# Fitting an antibody to a loop of tyrosines and mixed charges

How do you grip a surface where acids, bases and aromatic rings sit side by side? A charge that suits one neighbor may repel the next, and a greasy side chain may cover a polar group that needs a partner. That is the problem at this mostly loop-built site on a Myxococcota protein containing a peptidase C-terminal archaeal/bacterial domain.

The target, possibly a single domain of that protein: MAVTYTRSSGGGSSGGGRATSATFSGSLAAGTAASHGPLAVVPGTRFELGMTGSGDPDLYLRFGAAPTAALYDCRPYKDGAAETCSLTVPAGQTQAFIAVNGYTTSTYQLNASYTTP

The starting antibody Fv: VH: EVQLQESGPSLVKPSQTLSLTCSVTGDSVTLNEWSWIRKFPGNKLEYMGYIFSDGTTEYHPSLKSRISITRDTSKNQYYLQLNSVTTEDTATYYCARIKGGYWGQGTSVTVSS VL: DIVLTQSPATLSVTPGDSVSLSCRASQSISDRLHWYQQKSHESPRLLIKYTSELESGIPSRFSGSGSGTDFTLSINSVETEDFGMYFCQQSRGPLFTFGGGTKLEIK

Folding the sequences together gives this model.
């Protein structure tokens, strides 16, 4: 299981944080999973997360704790690798946790756009 | 290709347990999420619950006290048990992998004295 | 849970007519709305996934549109094999739900 990640920031603070982005990538054998983050986020701001890749990776996003099969804030649940989450960071939450499960042998790249403190 | 096949009794008496089997080919019951769905007389569909790849389950709240979904990985099968049935449980029962739209052919179950 | 309301309950048409079936969600489900067809004595057949993506093997006279809470299945020039039940289904989860269905029948 191999994962990589890259982060870039838009610079200075603005009204409770600054715009930033992060990327992650990985390769999964069928029946395996990877975790990314947590990312530092600002409550009340938008969080955008996209996945591309091959096979059937399944994307989970949860604020405040690692996602589980039954507990998540977003799970697109598409066949194939192209999946997106777009939502507002809940009140009181300062961390975003990302998980990817491989239903088949999978590769993926994640791109997150969000506000960080 | 993923294929699902329901099997079990077509008639069950009130207060008994309904037990159904789904046999899966073309995929593993350990790698995806596997569900039971039923269609009542009058063409209403109800998503009863499912078993996740890690073996945990999620059930419709109205059924939670009497439903159980389990699996046997060596047979590549998963199961529905519905306890204390009444005539309101009369329906066509489907097993399905909703991701990708794979359904069994359905099995008709009547609950009657 | 998320309630899906389909309308009309029954739609009577002549082959060749173009029709639209409505599905409304009780809360926003983004694009996580799917359409199934079910004919008598058959299992549901997936037609449209994620609001507008036509499933492989489904004729191009079927199309889907909408977003958020309001969704439409359109059939351009209904054919005799199209008569039957149509259900919408949401996958925002965690509990998936179905609409009450629209019966498409010959006038």
């Amino acid at each position: 299981m191999a994962v990589t990640y890259t982060r870039s920031s838009g610079g200075g603070s603005s009204g409770g944080g600054r715009a930033t982005s992060a990327t992650f990538s990985g390769s999964l054998a069928a029946g395996t999973a990877a975790s990314h983050g947590p990312l530092a986020v600002v409550p009340g701001t938008r969080f955008e997360l996209g996945m591309t890749g091959s096979g059937d990776p399944d994307l989970y996003l949860r604020f405040g704790a690692a996602p589980t099969a039954a507990l998540y804030d977003c799970r697109p649940y598409k066949d194939g690798a192209a999946e997106t989450c777009s939502l507002t960071v809940p009140a009181g939450q300062t961390q975003a946790f990302i998980a990817v499960n491989g239903y088949t042998t999978s590769t993926y790249q994640l791109n997150a756009s969000y506000t960080t403190p | 290709e993923v294929q699902l096949q329901e099997s079990g009794p077509s008639l069950v008496k009130p207060s008994q347990t309904l037990s159904l089997t789904c046999s899966v080919t073309g995929d593993s019951v350990t790698l995806n999420e596997w569900s039971w769905i039923r269609k009542f007389p009058g063409n209403k569909l109800e998503y009863m619950g499912y078993i996740f790849s890690d073996g945990t389950t999620e059930y419709h709240p109205s059924l939670k006290s009497r439903i159980s979904i389990t699996r046997d990985t060596s047979k590549n099968q998963y199961y529905l048990q519905l306890n204390s049935v009444t005539t309101e449980d009369t329906a066509t029962y489907y097993c399905a992998r909703i991701k990708g739209g794979y359904w069994g052919q359905g099995t008709s179950v009547t609950v009657s004295s | 849970d998320i309630v899906l309301t389909q309308s009309p309950a029954t739609l009577s048409v002549t082959p060749g007519d173009s029709v639209s079936l409505s599905c409304r969600a009780s809360q926003s489900i983004s694009d996580r709305l799917h359409w199934y067809q079910q004919k008598s004595h058959e299992s549901p057949r997936l037609l449209i996934k994620y609001t507008s993506e036509l499933e492989s093997g489904i004729p191009s006279r079927f199309s889907g549109s909408g977003s958020g809470t309001d969704f439409t299945l359109s059939i351009n020039s209904v054919e005799t094999e199209d008569f039957g039940m149509y259900f919408c289904q949401q996958s925002r989860g965690p509990l998936f739900t179905f609409g009450g269905g629209t019966k498409l029948e010959i006038k």

Structures and effects on binding here are a model's predictions, not measurements. H: and L: mark the antibody's heavy and light chains, numbered sequentially along each; unprefixed residues belong to the target.

## 1. L:Asp31Val, L:Tyr50Ser and L:Phe96Met

L:Asp31 grazes Lys78, while L:Tyr50, in CDR-L2, rests against that lysine and hydrogen-bonds to the Tyr77 backbone. L:Phe96 lies against Tyr77.

Predicted affinity decreases, and the starting design stays. The mutant has no reliable modelled pose, so its contacts are unknown. Removing two aromatic rings may leave the loop poorly supported.

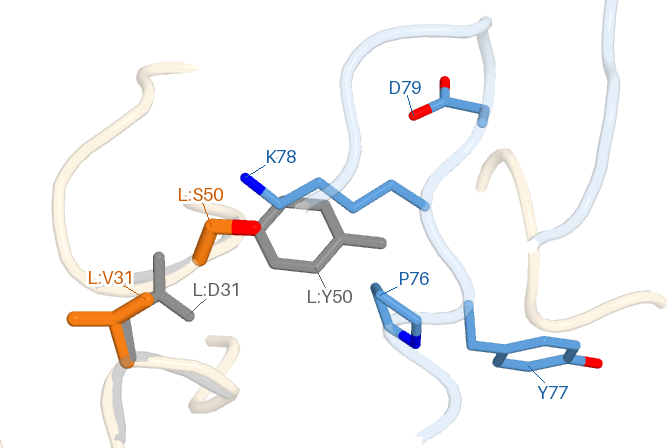
L:Tyr50Ser and L:Asp31Val overlaid on the earlier pose near Tyr77 and Lys78, with old side chains gray, new ones orange and target residues blue. Here and below, any dashes link polar atoms that lie close in one sampled model; the text follows the consensus of the predictions, so the two can differ.

## 2. H:Leu31Ile, L:Arg32Phe and L:Tyr50Asn

H:Leu31 brushes Ala30, Gly31 and Tyr103. L:Arg32 leans on Pro76, and L:Tyr50 holds Tyr77 and Lys78.

This combination lowers predicted affinity and is dropped. Again the pose is uncertain. Losing L:Tyr50 is common to both mutants so far, which makes it a suspect.

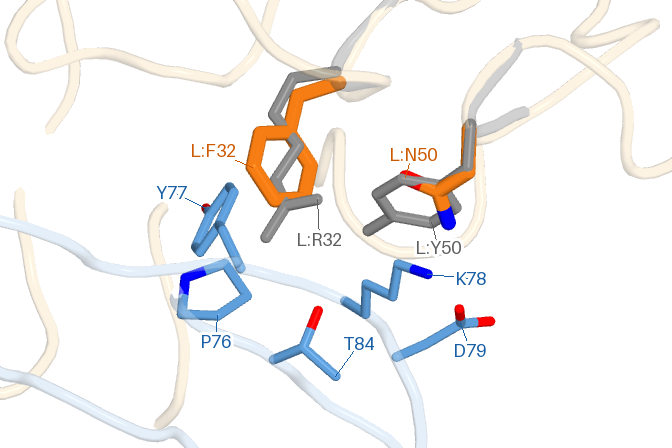
L:Arg32Phe and L:Tyr50Asn overlaid on the earlier pose beside Pro76, Tyr77 and Lys78.

## 3. L:Phe96Tyr

This replacement adds a hydroxyl to the CDR-L3 ring that touches Tyr77.

Predicted affinity falls, so phenylalanine stays. No dependable pose emerges to explain why the hydroxyl is unwelcome in this setting.

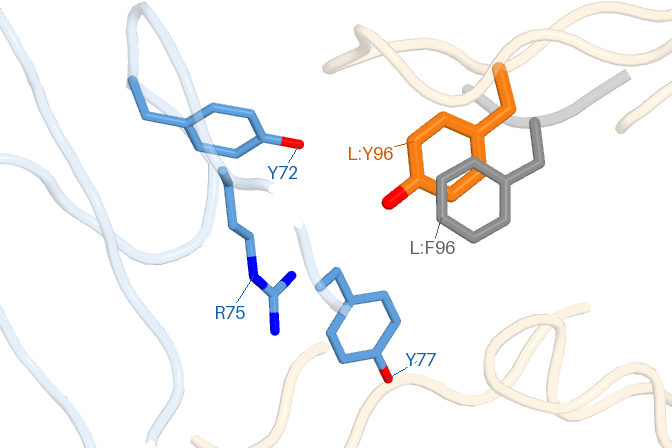
L:Phe96Tyr with Tyr72, Arg75 and Tyr77.

## 4. H:Ile98Trp, L:Ser30Asp and L:Gly93Arg

Neither H:Ile98, in CDR-H3, nor L:Ser30 touches the target consistently. L:Gly93 skims Tyr72.

Predicted affinity increases, making this the best design so far. H:Trp98 settles against Tyr77, while L:Phe96 loses that contact. L:Arg93 only skims Tyr72, and L:Asp30 finds no partner. The broad tryptophan ring plausibly covers Tyr77 better, though the three replacements are not tested separately.

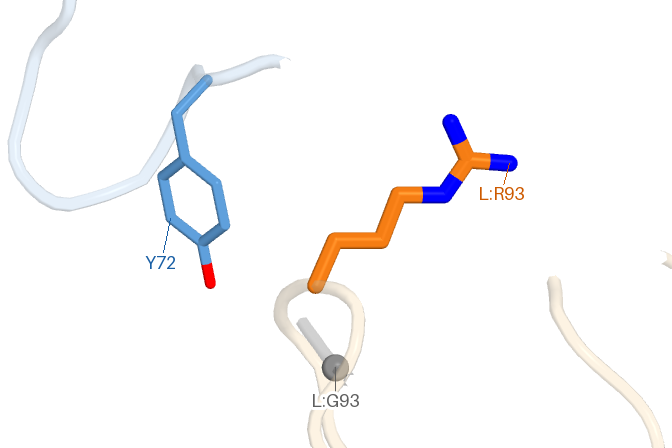
L:Gly93Arg beside Tyr72.

## 5. H:Asn32Asp, L:Arg32Asn and L:Tyr50Leu

H:Asn32 sits against Tyr103, and L:Arg32 now lightly touches Cys74, Arg75 and Pro76. L:Tyr50 hydrogen-bonds to the backbone of Pro76 and Tyr77 and rests on Lys78.

The mutant is set aside with decreased predicted affinity. Its placement is uncertain, but leucine cannot make the tyrosine's hydrogen bonds, which may contribute.

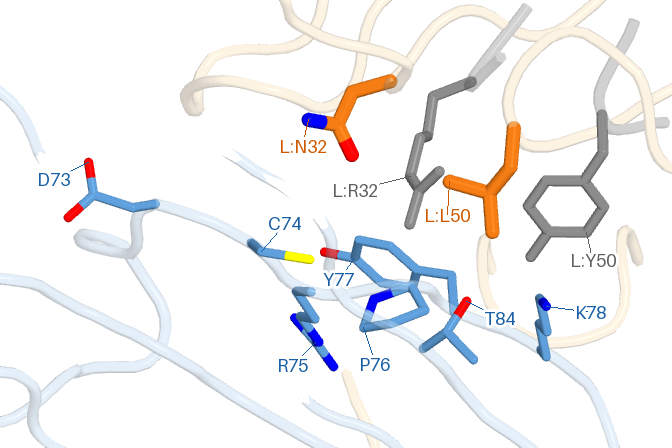
L:Tyr50Leu and L:Arg32Asn along the target stretch from Asp73 to Lys78.

## 6. H:Leu31Pro, H:Glu58Asp and L:Arg32Lys

H:Leu31 grazes Gly31 and Tyr103, H:Glu58 rests on Ala70, and L:Arg32 brushes Cys74 through Pro76.

Predicted affinity is about unchanged, and nothing is carried forward. H:Pro31 sits closer against Gly31, the shorter H:Asp58 hardly reaches Ala70, and L:Lys32 remains loosely engaged. Contact with Tyr103 passes from H:Asn32 to H:Lys99. Small gains and losses may cancel.

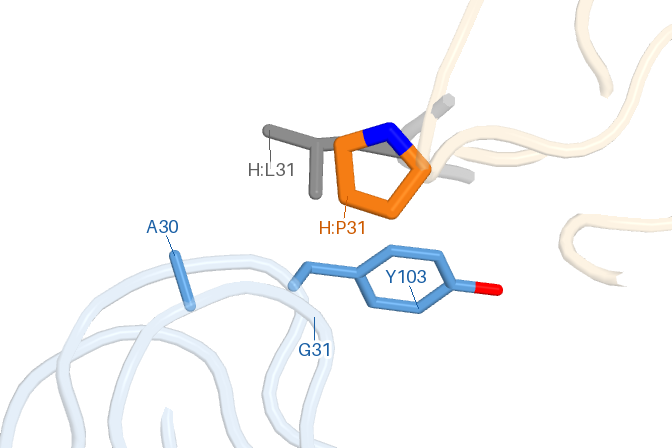
H:Leu31Pro near Ala30, Gly31 and Tyr103.

## 7. L:Arg32Gln

A neutral amide replaces the CDR-L1 arginine that hovers by Cys74, Arg75 and Pro76.

On its own, this increases predicted affinity and is kept. L:Gln32 hydrogen-bonds to the Arg75 backbone. Glutamine apparently has the reach for that bond without bringing a positive charge near the target's arginine. Lysine, in the previous mutant, kept the charge and made no such bond.

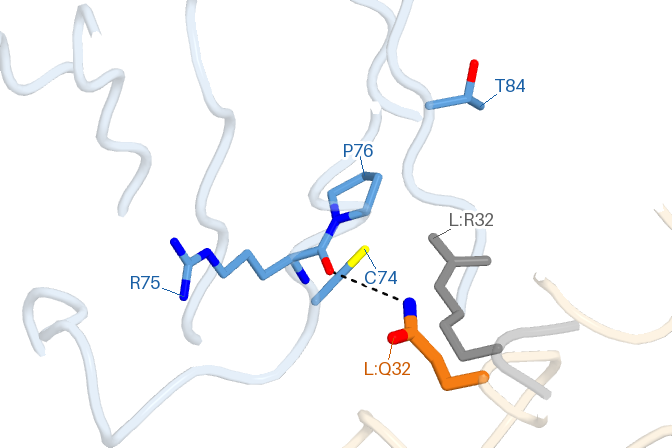
L:Arg32Gln with Cys74, Arg75 and Pro76.

## 8. H:Ser53Val, H:Gly101Ser and L:Glu53Gln

H:Ser53 and H:Gly101 have no lasting target contacts, whereas L:Glu53 forms a salt bridge with Lys78.

Predicted affinity rises, and all three join the best design so far. L:Gln53 gives up the salt bridge, H:Val53 grazes Gly31, and H:Ser101 stays clear of the target. Meanwhile H:Lys99 gains a salt bridge with Asp79. Perhaps that pairing outweighs the lost one, but which replacement brings it about is unclear.

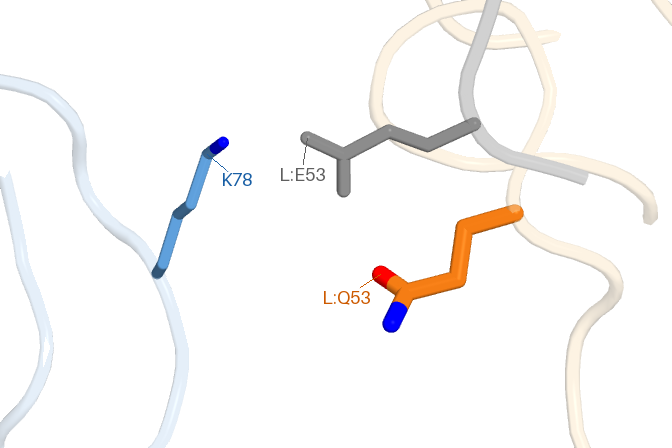
L:Glu53Gln beside Lys78.

## 9. H:Phe52Ala, L:Tyr50Trp and L:Arg93Phe

H:Phe52, in CDR-H2, covers Ala69 and Ala70, and L:Tyr50 holds Pro76 through Lys78. By now L:Arg93 hydrogen-bonds to the Tyr72 backbone and forms a salt bridge with Asp73.

A decrease in predicted affinity leaves these behind. H:Ala52 scarcely reaches Ala69, and L:Phe93 disengages. L:Trp50 lies along the loop and keeps the bond to Pro76, but not to Tyr77. The H:Glu33 bond to Tyr103 and the L:Gln32 bond to Arg75 also vanish. A new bond from H:Tyr50 to the Ala69 backbone seems too little compensation.

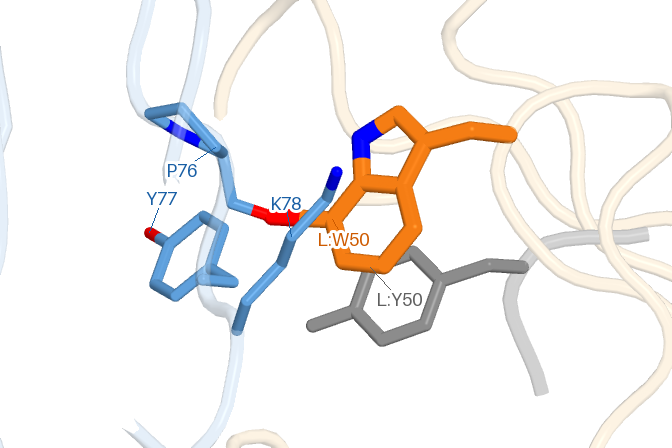
L:Tyr50Trp against Pro76, Tyr77 and Lys78.

## 10. H:Gly100Lys, L:Pro94Ala and L:Phe96Tyr

H:Gly100 has no regular partner. L:Pro94 nestles against Ala70 and Tyr72, and L:Phe96 is back against Tyr77.

Predicted affinity holds about level, so the mutant is not adopted. H:Lys100 reaches Asp79. L:Ala94 still touches Ala70 and forms a backbone hydrogen bond to Tyr72, plausibly using the NH that proline lacks. Looser contact from L:Tyr96, and H:Lys99 leaving Tyr103, may offset these gains.

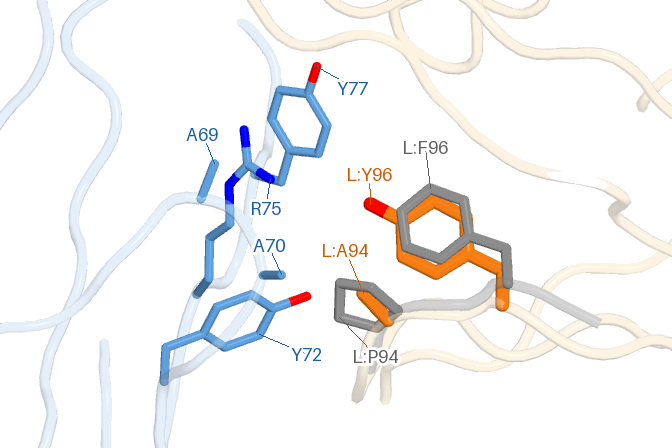
L:Pro94Ala and L:Phe96Tyr near Ala70, Tyr72, Arg75 and Tyr77.

## 11. L:Tyr50Phe, L:Arg92Thr and L:Phe96Tyr

L:Tyr50 bonds to the Pro76 and Tyr77 backbone, L:Arg92 bonds to the Asp73 backbone, and L:Phe96 touches Tyr77.

Here predicted affinity decreases, and the earlier design stands. L:Phe50 and L:Thr92 lose those backbone bonds, although L:Tyr96 gains a hydrogen bond to Arg75. H:Lys99 swaps Asp79 for Asp58, and H:Glu33 loses its bonds to Tyr60 and Tyr103. The net loss of polar contacts is a likely cause.

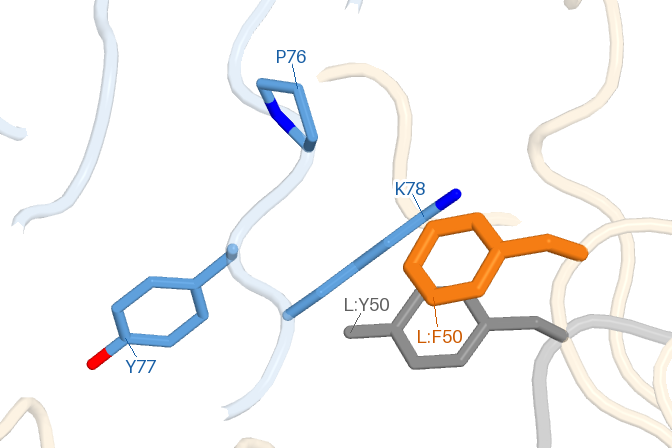
L:Tyr50Phe with Pro76, Tyr77 and Lys78.

## 12. L:Tyr50Phe, L:Arg93Ser and L:Pro94Gly

L:Tyr50 again starts out bonded to the loop backbone. L:Arg93 engages Tyr72 and Asp73, and L:Pro94 contacts Ala70 and Tyr72.

Predicted affinity drops, and none is retained. L:Phe50 still lies along Pro76 through Lys78 but has no hydroxyl to bond with. L:Ser93 and L:Gly94 make only glancing contact. Each loses something, so the cost may be shared.

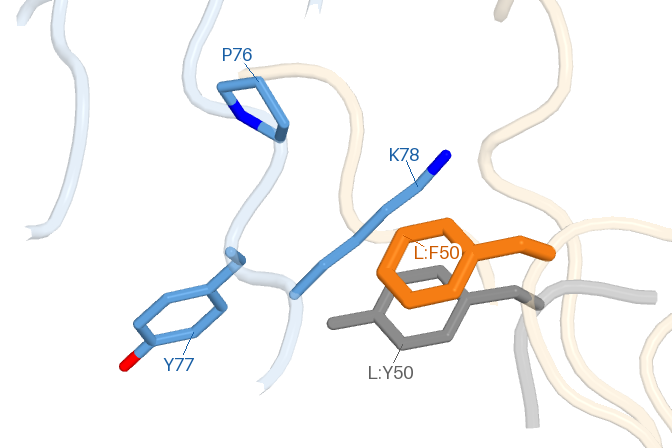
L:Tyr50Phe alongside Pro76, Tyr77 and Lys78.

## 13. L:Ser91Ile

A branched hydrocarbon replaces a small CDR-L3 serine that just touches Tyr72.

Predicted affinity decreases sharply, so serine stays. L:Ile91 presses against Tyr77, and H:Glu33 and H:Val53 gain contact with Tyr103. However, both the H:Lys99 salt bridge to Asp79 and the L:Gln32 bond to Arg75 disappear. The added bulk probably shifts the loop out of register with its polar partners.

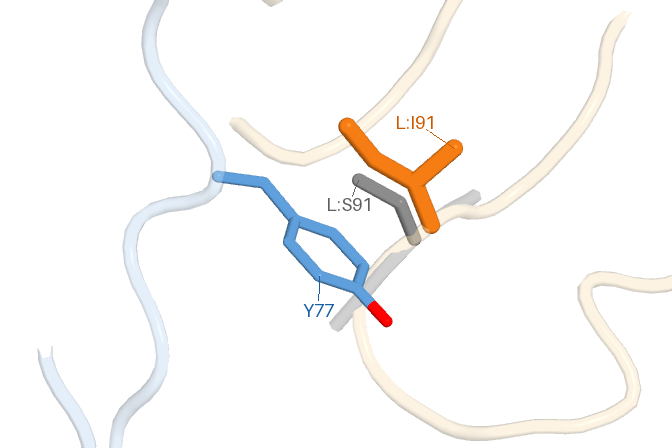
L:Ser91Ile beside Tyr77.

## 14. H:Glu58Leu, L:Pro94Ala and L:Phe96Tyr

H:Glu58 now only grazes Ala70. L:Pro94 rests on Ala70 and Tyr72, and L:Phe96 on Tyr77.

Together they increase predicted affinity and become the best design so far. H:Leu58 fits against Ala70, L:Ala94 makes its backbone bond to Tyr72, and L:Tyr96 brushes Tyr72, Arg75 and Tyr77. H:Glu33 loses its bond to Tyr60. The same light-chain pair brought no net gain alongside H:Lys100, hinting that leucine helps by matching a nonpolar patch, though it is never tested alone.

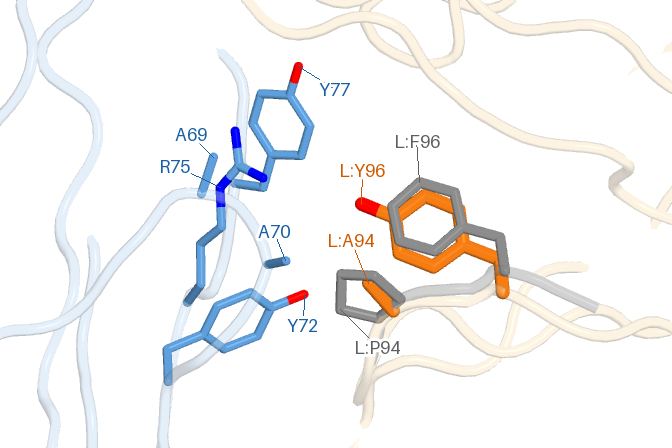
L:Pro94Ala and L:Phe96Tyr with Ala70, Tyr72, Arg75 and Tyr77.

## 15. H:Gly100Lys, L:Ile29Val and L:Gln53Thr

H:Gly100 and L:Ile29 make no consistent target contact, and L:Gln53 skims Lys78.

Predicted affinity increases, and all three are kept. H:Lys100 lies against Asp79, while L:Val29 and L:Thr53 stay off the target. A positive side chain should suit that acid, but mutant 10 had the same contact without a net gain, so the credit is uncertain.

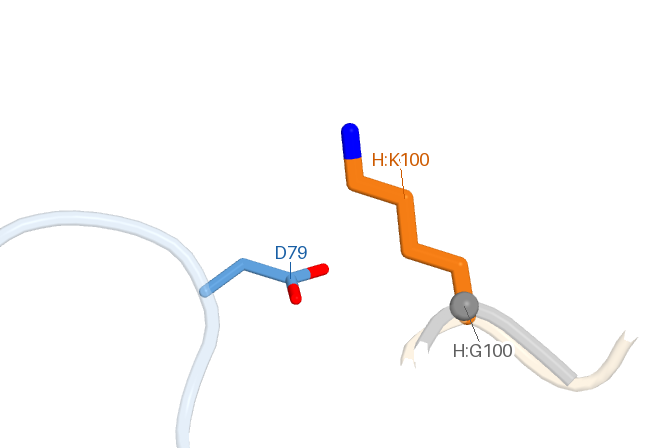
H:Gly100Lys next to Asp79.

## What this target wants

Mutant 15 is the best design overall, with a confidently modelled interface and much higher predicted affinity than the start.

Its sequence: VH: EVQLQESGPSLVKPSQTLSLTCSVTGDSVTLNEWSWIRKFPGNKLEYMGYIFVDGTTLYHPSLKSRISITRDTSKNQYYLQLNSVTTEDTATYYCARWKKSYWGQGTSVTVSS VL: DIVLTQSPATLSVTPGDSVSLSCRASQSVDDQLHWYQQKSHESPRLLIKYTSTLESGIPSRFSGSGSGTDFTLSINSVETEDFGMYFCQQSRRALYTFGGGTKLEIK

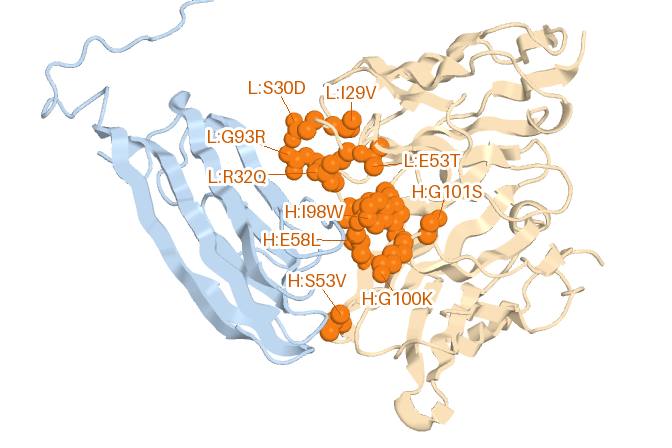
The final complex, with the target pale blue, the antibody pale orange and side chains that differ from the start as orange spheres.

The predictions favor hydrogen-bonding partners along the backbone from Tyr72 to Lys78. L:Gln32 has the clearest support, having helped alone. L:Tyr50 supplies both a ring and a hydroxyl; every mutant replacing it has lower predicted affinity, though always with other changes. L:Arg92, L:Arg93 and the backbone of L:Ala94 hold the Tyr72 and Asp73 end.

Nonpolar surfaces are matched by H:Trp98 on Tyr77, and by H:Phe52 and H:Leu58 at the patch formed by Ala69 and Ala70. Charges pair locally: H:Lys99 with Asp56 and Asp79, L:Asp31 with Lys78, and H:Glu33 with Arg75, despite sitting near Asp58. H:Asn32 and H:Glu33 also engage Tyr103.

The predictions argue against bulk at L:91, a positive charge at L:32, and stripping polar groups from the side chains that hold the loop. Here, added packing appears worthwhile only when the surrounding polar network largely survives.